A leucine on a strand of the target, a ricin B lectin domain-containing protein, lay where all three binding loops (CDRs) of the starting nanobody met. Every structure and effect described here was computed, and none was confirmed by experiment.

Target: MFRSTARGAVMTALAAAALAAPAMTATATTDPGQHQIVPVHSGKCLDVLGANPGDDTNIVQSTCDGRVSQRFSAKSAGNDTWLILSEATLKCFQATPAGQEGGDVVQRTCDGSPVQRWRVEGEAAHGYQVVSGLTGLCLEVAYASPEDGAEVRQYPCHGQANQRFSFDGVPA

Starting nanobody: DVQLQASGGGSVQAGGSLRLSCVASQNLFSNAPMGWYRQVPGSQRERVALIVNDITFYAGSVEGRFTISRDNAKNSIYLQMNNLKPEDSAVYYCRAVDGGDYWGQGTQVTVSS

A model of the two together, with the target as the first chain:
């Protein structure tokens, strides 16, 4: 009964690597590092709560208004993962507690640790899933809330619109 | 209150190199983010390079040509700029974030064709 007949699963690793590479290299023709990150369900923007510079400040969703706390950049961290950095505070996305389902996503001083490494999977047309390199859980706006201030967390991947994001380029 | 002083700008022909320096007036935490930004008159300031711990970020337009480095003992960061192009001409500002958000006064880089 248990067998490696999940043959498509073996190929998904190759597809994930290919998708990450083309999507991120395409932004290299401009400044690839600065984006608004837009949850598909709400059309709002991820934001550093209150533009607070401290570690453990929550990432939330907010009405898009172009402020720097809604600008993020990405850097390849090897093994098809990315660091996601706030341009306002120069800190990186991380889940806390690190291994916990439903753990909040916050900013913290960038250190390149596995909890700060994210895979970006899927296609632009459907919005990308952002998957923790540590836990395999997905970045999500909690409960698909449409409201400003809604929490961002890691949660089991289900592919609904509150776990799908566009990375919309902004001028530097 | 931290003061940042940028230096090392100047005029150079295309293809040339310059090295910018930025020194902080006080010891910064070794993991404080520091970076270089540039501004052309009439445009917004753009991030060119950033260093946090030993992790570096670069604007796509300078990747492979510019190198940021940090010397914590000297409270300094540097920007080595190689293969300079006329579009690199700008005022270059250093930035540090260490409890506060601090900016240097800038240093002019002019690249002639």

Numbering runs sequentially along each chain, without an antibody scheme. That leucine, target L90, touched binder P33 in CDR1, L50 in CDR2 and R95 in CDR3. Nearby, binder I55 and F57 covered a largely nonpolar patch that included target K75, L83, L85 and C110, while binder R47, in the framework, formed a salt bridge with target E87.

Under F29->P in CDR1 and V97->L in CDR3, the predicted interface became stronger. V97 had only grazed target T89 and L90, whereas the longer leucine settled against L90. Position 29 made no steady contact in either form, and binder N31 and V52 loosened against target T109 and C110. Both mutations were carried forward, although this variant could not separate their effects.

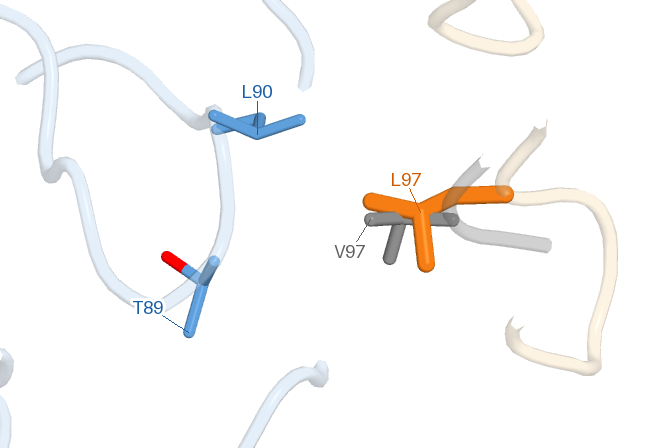
V97->L beside target T89 and L90, with the old side chain gray, the new one orange and target residues blue. Dashes in these pictures mark polar contacts in a single prediction; only those that persist from model to model count as bonds in the text.

With N31->D in CDR1 and V52->F in CDR2 installed, the nanobody was predicted to be far inferior to the best design so far. Both original residues had brushed target T109, and V52 also C110. The variant could not be placed reliably, perhaps because of the added charge or bulk.

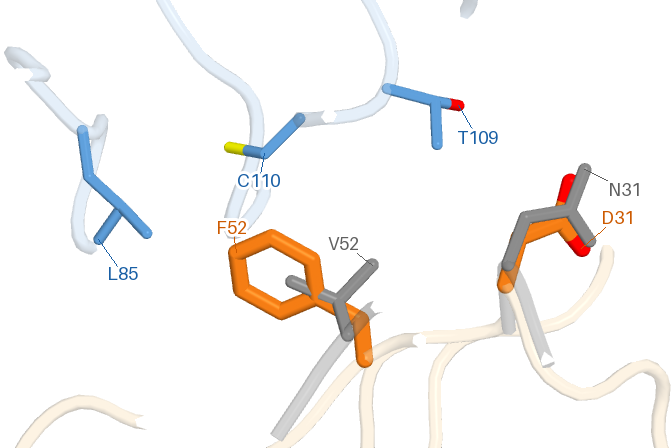
V52->F and N31->D with target L85, T109 and C110.

Predicted binding by the P29->S, I55->L variant trailed that of the best design so far. Position 29 still had no steady partner. In CDR2, L55 retained target L83, C110 and D111 but lost K75, while binder N31 regained target T109. Isoleucine's branching may fit this patch better, though the pairing left that uncertain.

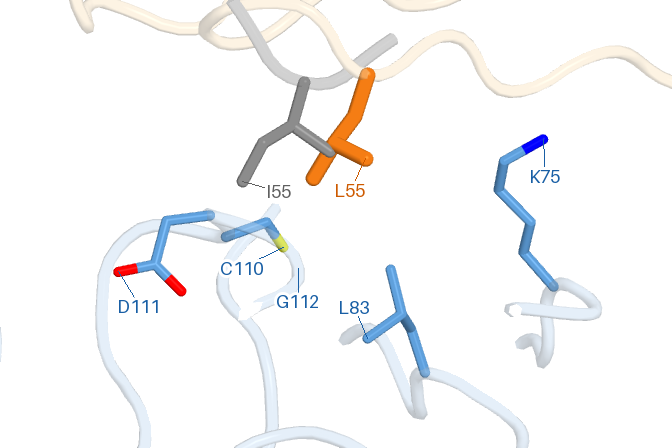
I55->L among target K75, L83, C110, D111 and G112.

The CDR2 variant N53->H, I55->N was computed to be sharply affinity-lowering. N53 had hydrogen-bonded to the backbone of target C110, beside the patch that I55 covered. No dependable complex emerged, plausibly because that bond was disturbed or because a polar amide replaced a hydrocarbon.

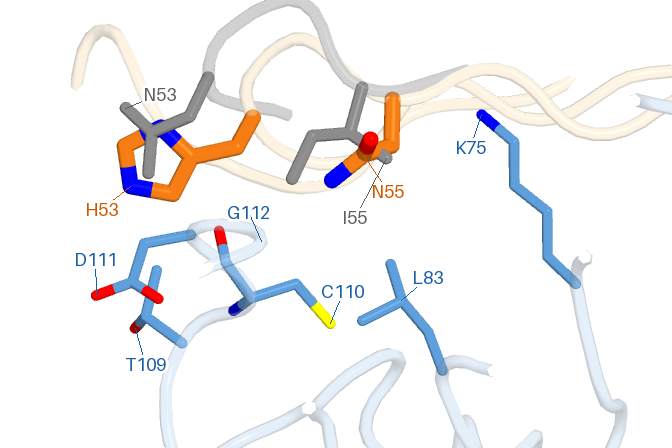
I55->N and N53->H near target K75, L83, C110 and D111.

Under N53->P and F57->M, both in CDR2, the modelled interface became much weaker, with no trustworthy binding position. Proline has no side-chain donor for the backbone of target C110, and methionine lacks the flat ring that had rested on target K75, L85 and C110. Either loss could have been responsible.

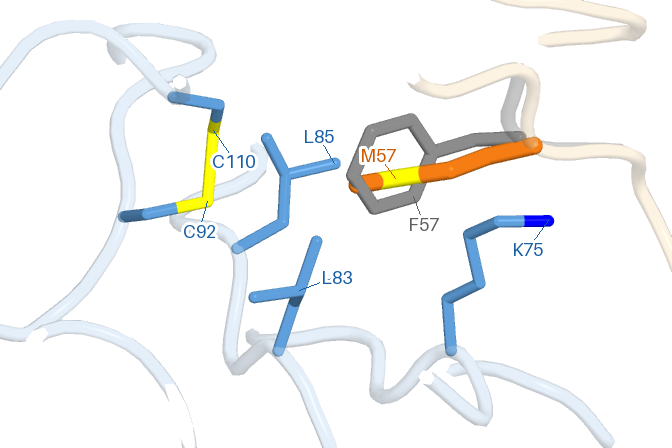
F57->M laid onto the earlier design's pose, near target K75, L85 and C110.

With L50->M and F57->Y installed, the design was a far poorer binder in prediction, and its placement was uncertain. L50 had bridged target L85 and L90. Methionine is more flexible, and tyrosine's hydroxyl may have lacked a partner on the nonpolar surface beneath F57.

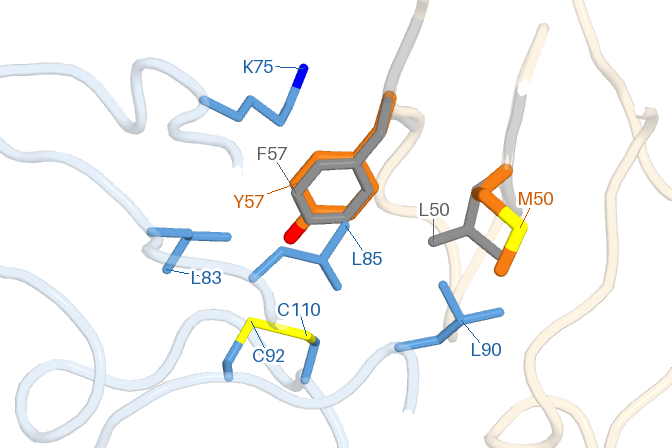
F57->Y and L50->M superposed on the earlier pose, with target K75, L85, L90 and C110.

Computed binding by the L50->W, N53->M variant fell far behind that of the best design so far. No convincing arrangement was found. Tryptophan may have crowded target L85 and L90, and methionine could not reproduce the amide's hydrogen bond to target C110.

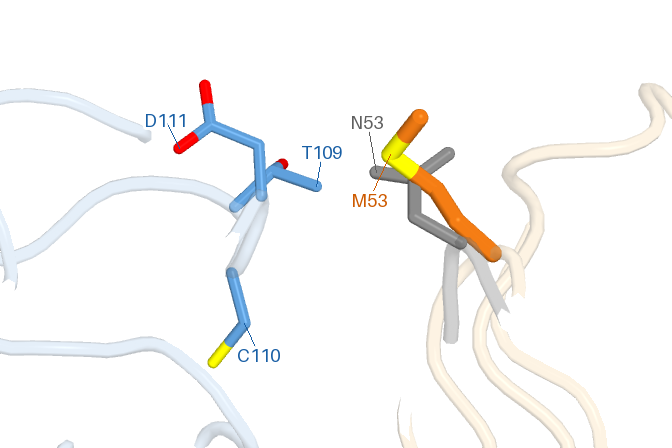
N53->M laid onto the earlier pose, beside target T109, C110 and D111.

The CDR2 variant F57->W, A59->D was predicted to be strongly affinity-lowering. Tryptophan kept target K75, L85 and C110 and also reached L83 and C92, so broader contact did not ensure a better design. A59 had skimmed target D31, whereas the new aspartate held no steady contact. Repulsion between the acids or an awkward fit of the larger ring might explain the result.

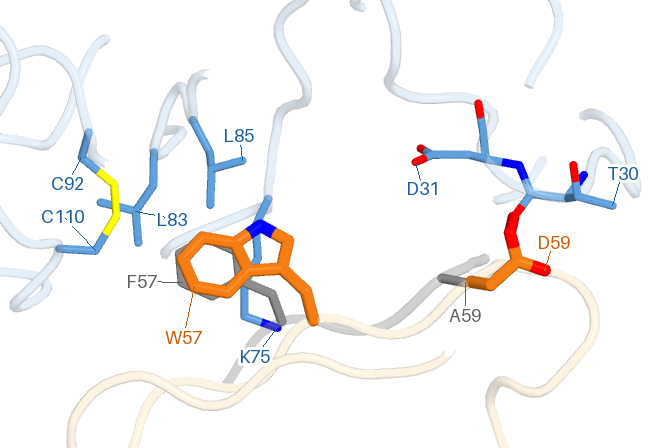
F57->W and A59->D with target D31, K75, L83, L85, C92 and C110.

Under P33->V and V52->Y, the predicted interface weakened greatly and had no reliable geometry. P33 had sat against target L90, and V52 had lightly touched target T109 and C110. This second aromatic at position 52 suggested limited room there, but neither ring was tested alone.

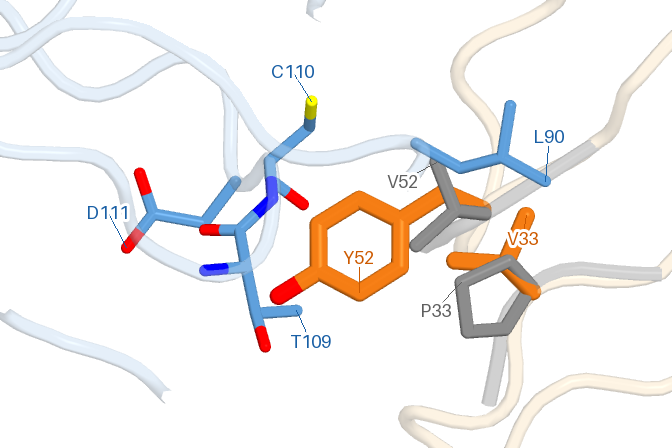
V52->Y and P33->V overlaid on the earlier pose, with target L90, T109, C110 and D111.

With the reversion L97->V installed, the nanobody was an inferior binder in the model. Valine still met target L90, and binder N31 and V52 recovered their packing, as R95 did its hydrogen bond to the backbone of target A88. Those gains did not compensate. This single mutation showed that L97 itself helped, probably by fitting target L90 more closely.

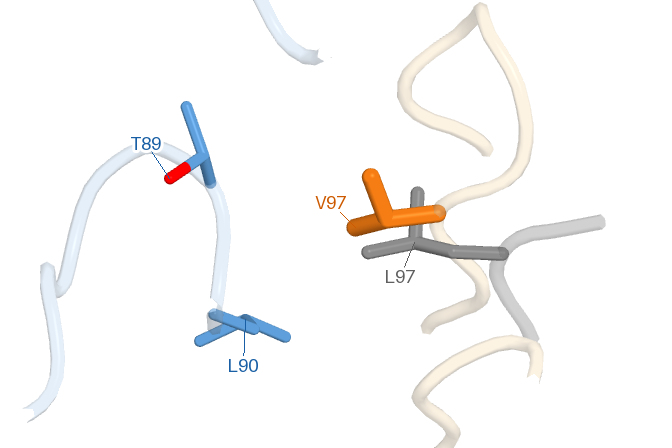
L97->V beside target T89 and L90.

Expected binding by the L97->E variant lagged far behind that of the best design so far, and no credible complex formed. Glutamate put a charge where leucine had met target L90, whose hydrocarbon presumably could not repay the cost of stripping water from a carboxylate.

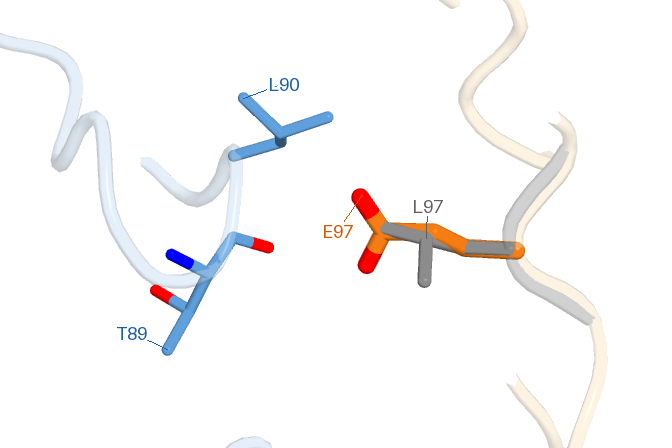
L97->E laid onto the earlier pose, beside target T89 and L90.

Variant A59->Y was modelled as severely affinity-lowering, with no dependable placement. Alanine had only brushed target D31, so lost contact explained little. Together with the earlier aspartate, this suggested that position 59 suits something small and neutral.

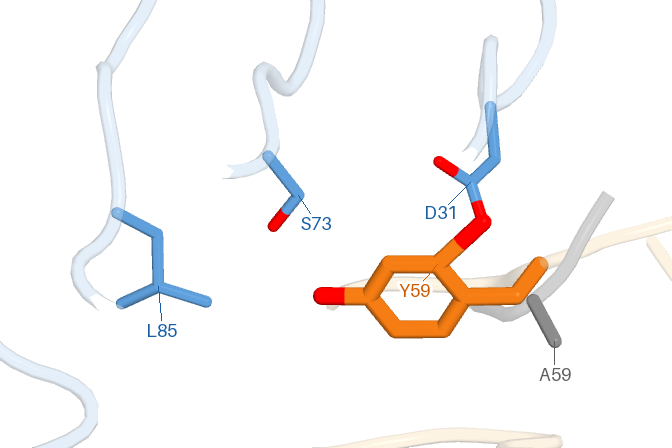
A59->Y near target D31, S73 and L85.

Under L97->F, the computed interface became much weaker. The ring touched target L90 and also target P53, and binder N31 and V52 regained their packing, so the contacts did not explain the drop. Since valine and glutamate had also fared worse, leucine's shape appeared to matter along with its nonpolar character.

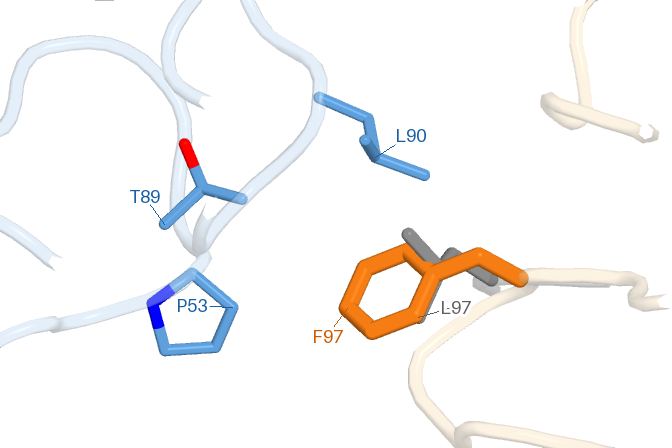
L97->F with target P53, T89 and L90.

With D54->G installed in CDR2, the nanobody was predicted to be a superior binder. Neither residue touched the target steadily, but binder R47 gained packing against target E87, and binder F57 against target L83. Glycine may have eased the turn between N53 and I55, or removing a negative charge may have helped. The mutation was carried forward.

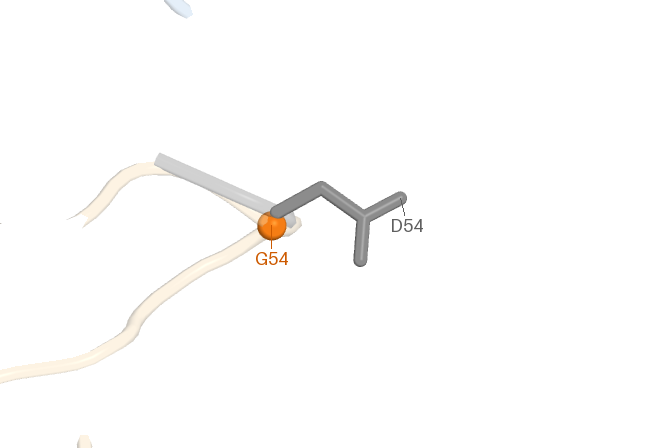
D54->G, with no target residue near enough to be drawn.

Modelled binding by the N53->Y, F57->L variant fell well short of that of the best design so far, and its position was unresolved. The mutations removed both the amide bonded to target C110 and the ring covering target K75, L83, L85 and C110. Again the blame could not be divided.

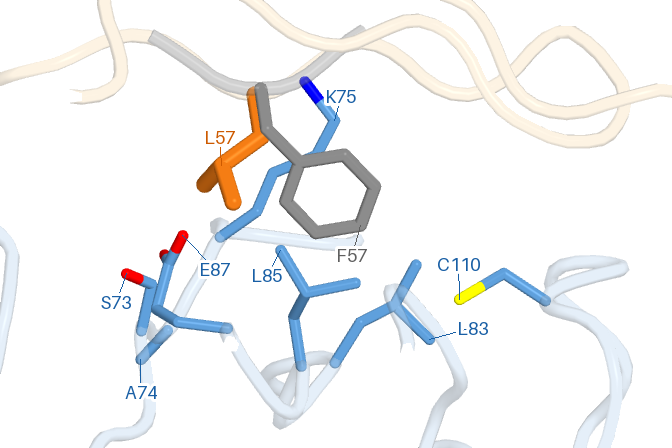
F57->L superposed on the earlier pose, near target K75, L83, L85 and C110.

Variant L50->M was predicted to be roughly affinity-preserving, and was not adopted. Methionine kept target L90 but gave up L85. This tolerance pointed toward F57->Y as the likelier problem in their earlier pairing, although the design had since acquired G54.

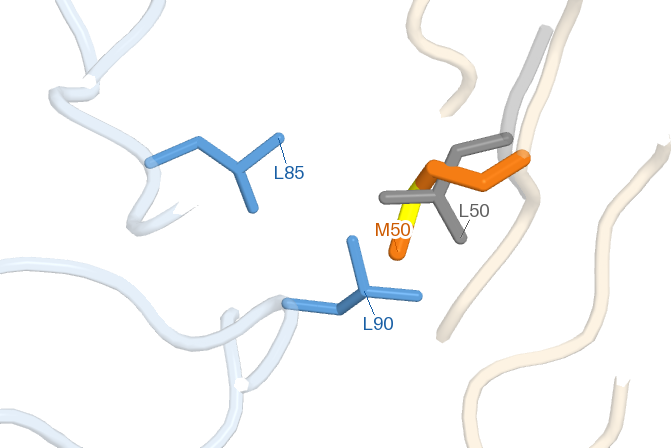
L50->M beside target L85 and L90.

Under P33->Y and I55->T, the predicted interface became far weaker, leaving no reliable placement. Tyrosine may have been too large for proline's place against target L90, while the smaller, more polar threonine offered less hydrocarbon to target K75, L83 and C110.

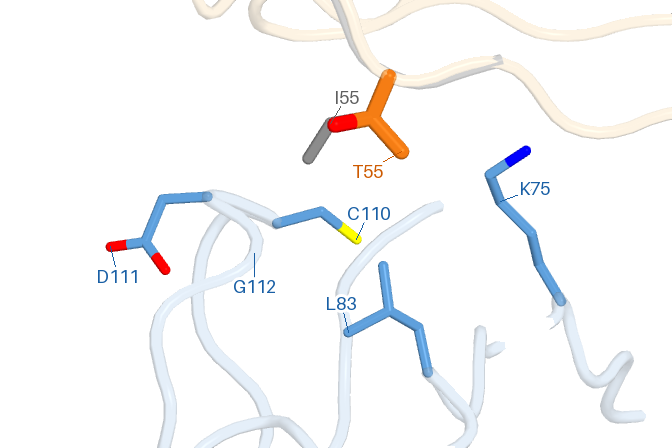
I55->T laid onto the earlier pose, among target K75, L83, C110, D111 and G112.

With P29->S and P33->A installed in CDR1, the nanobody was a better binder in prediction. Alanine kept proline's contact with target L90 and position 29 still had none that lasted, so the contacts did not account for the gain. Removing the prolines may have let the loop settle more comfortably. Both mutations were kept, though neither could be credited alone.

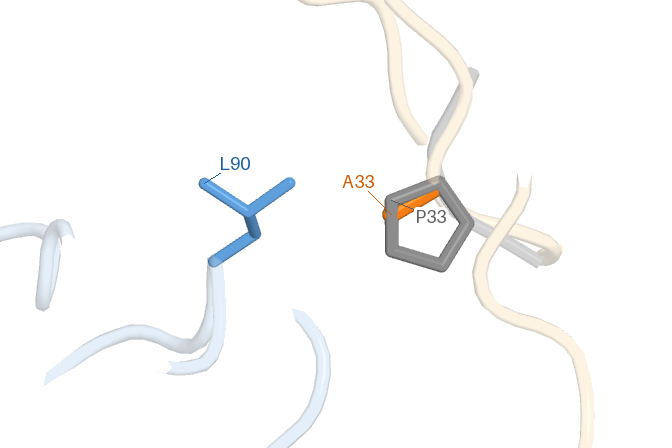
P33->A beside target L90.

That variant was the best overall. It differed from the start by F29->S, P33->A, D54->G and V97->L, and was predicted to bind far better, with a confidently modelled interface.

Final nanobody: DVQLQASGGGSVQAGGSLRLSCVASQNLSSNAAMGWYRQVPGSQRERVALIVNGITFYAGSVEGRFTISRDNAKNSIYLQMNNLKPEDSAVYYCRALDGGDYWGQGTQVTVSS

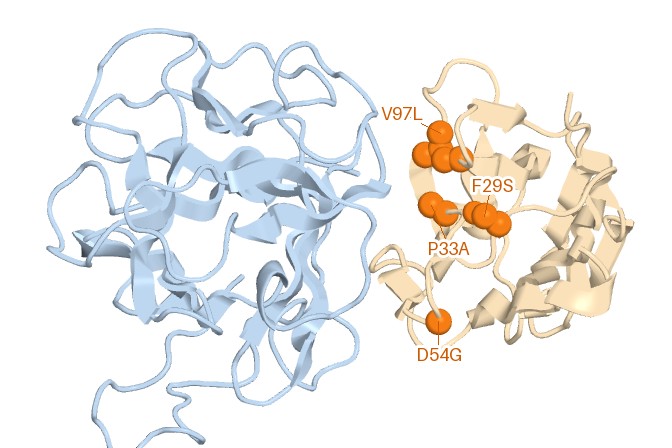
The whole final complex, with the target pale blue, the binder pale orange and side chains that differ from the start as orange spheres.

The predictions favored a binder that surrounded target L90 with modest nonpolar side chains: leucine at 97, a small residue such as alanine at 33, and leucine or methionine at 50. On the neighboring patch they favored I55 against target K75, L83, C110 and D111, and F57 against target K75 and L85. Polar contacts framed this packing. Binder N53 bonded to the backbone of target C110, the backbone of binder T56 bonded to target K75, and binder R47 engaged target S73 and E87. Glycine was preferred to aspartate at 54, despite making no steady contact.

The clearest things to avoid were glutamate, phenylalanine or, less severely, valine at 97, and tyrosine at 59. On the weaker evidence of paired mutations, the predictions also disfavored aromatic rings at 33, 50 and 52, and every tested replacement of N53, I55 or F57.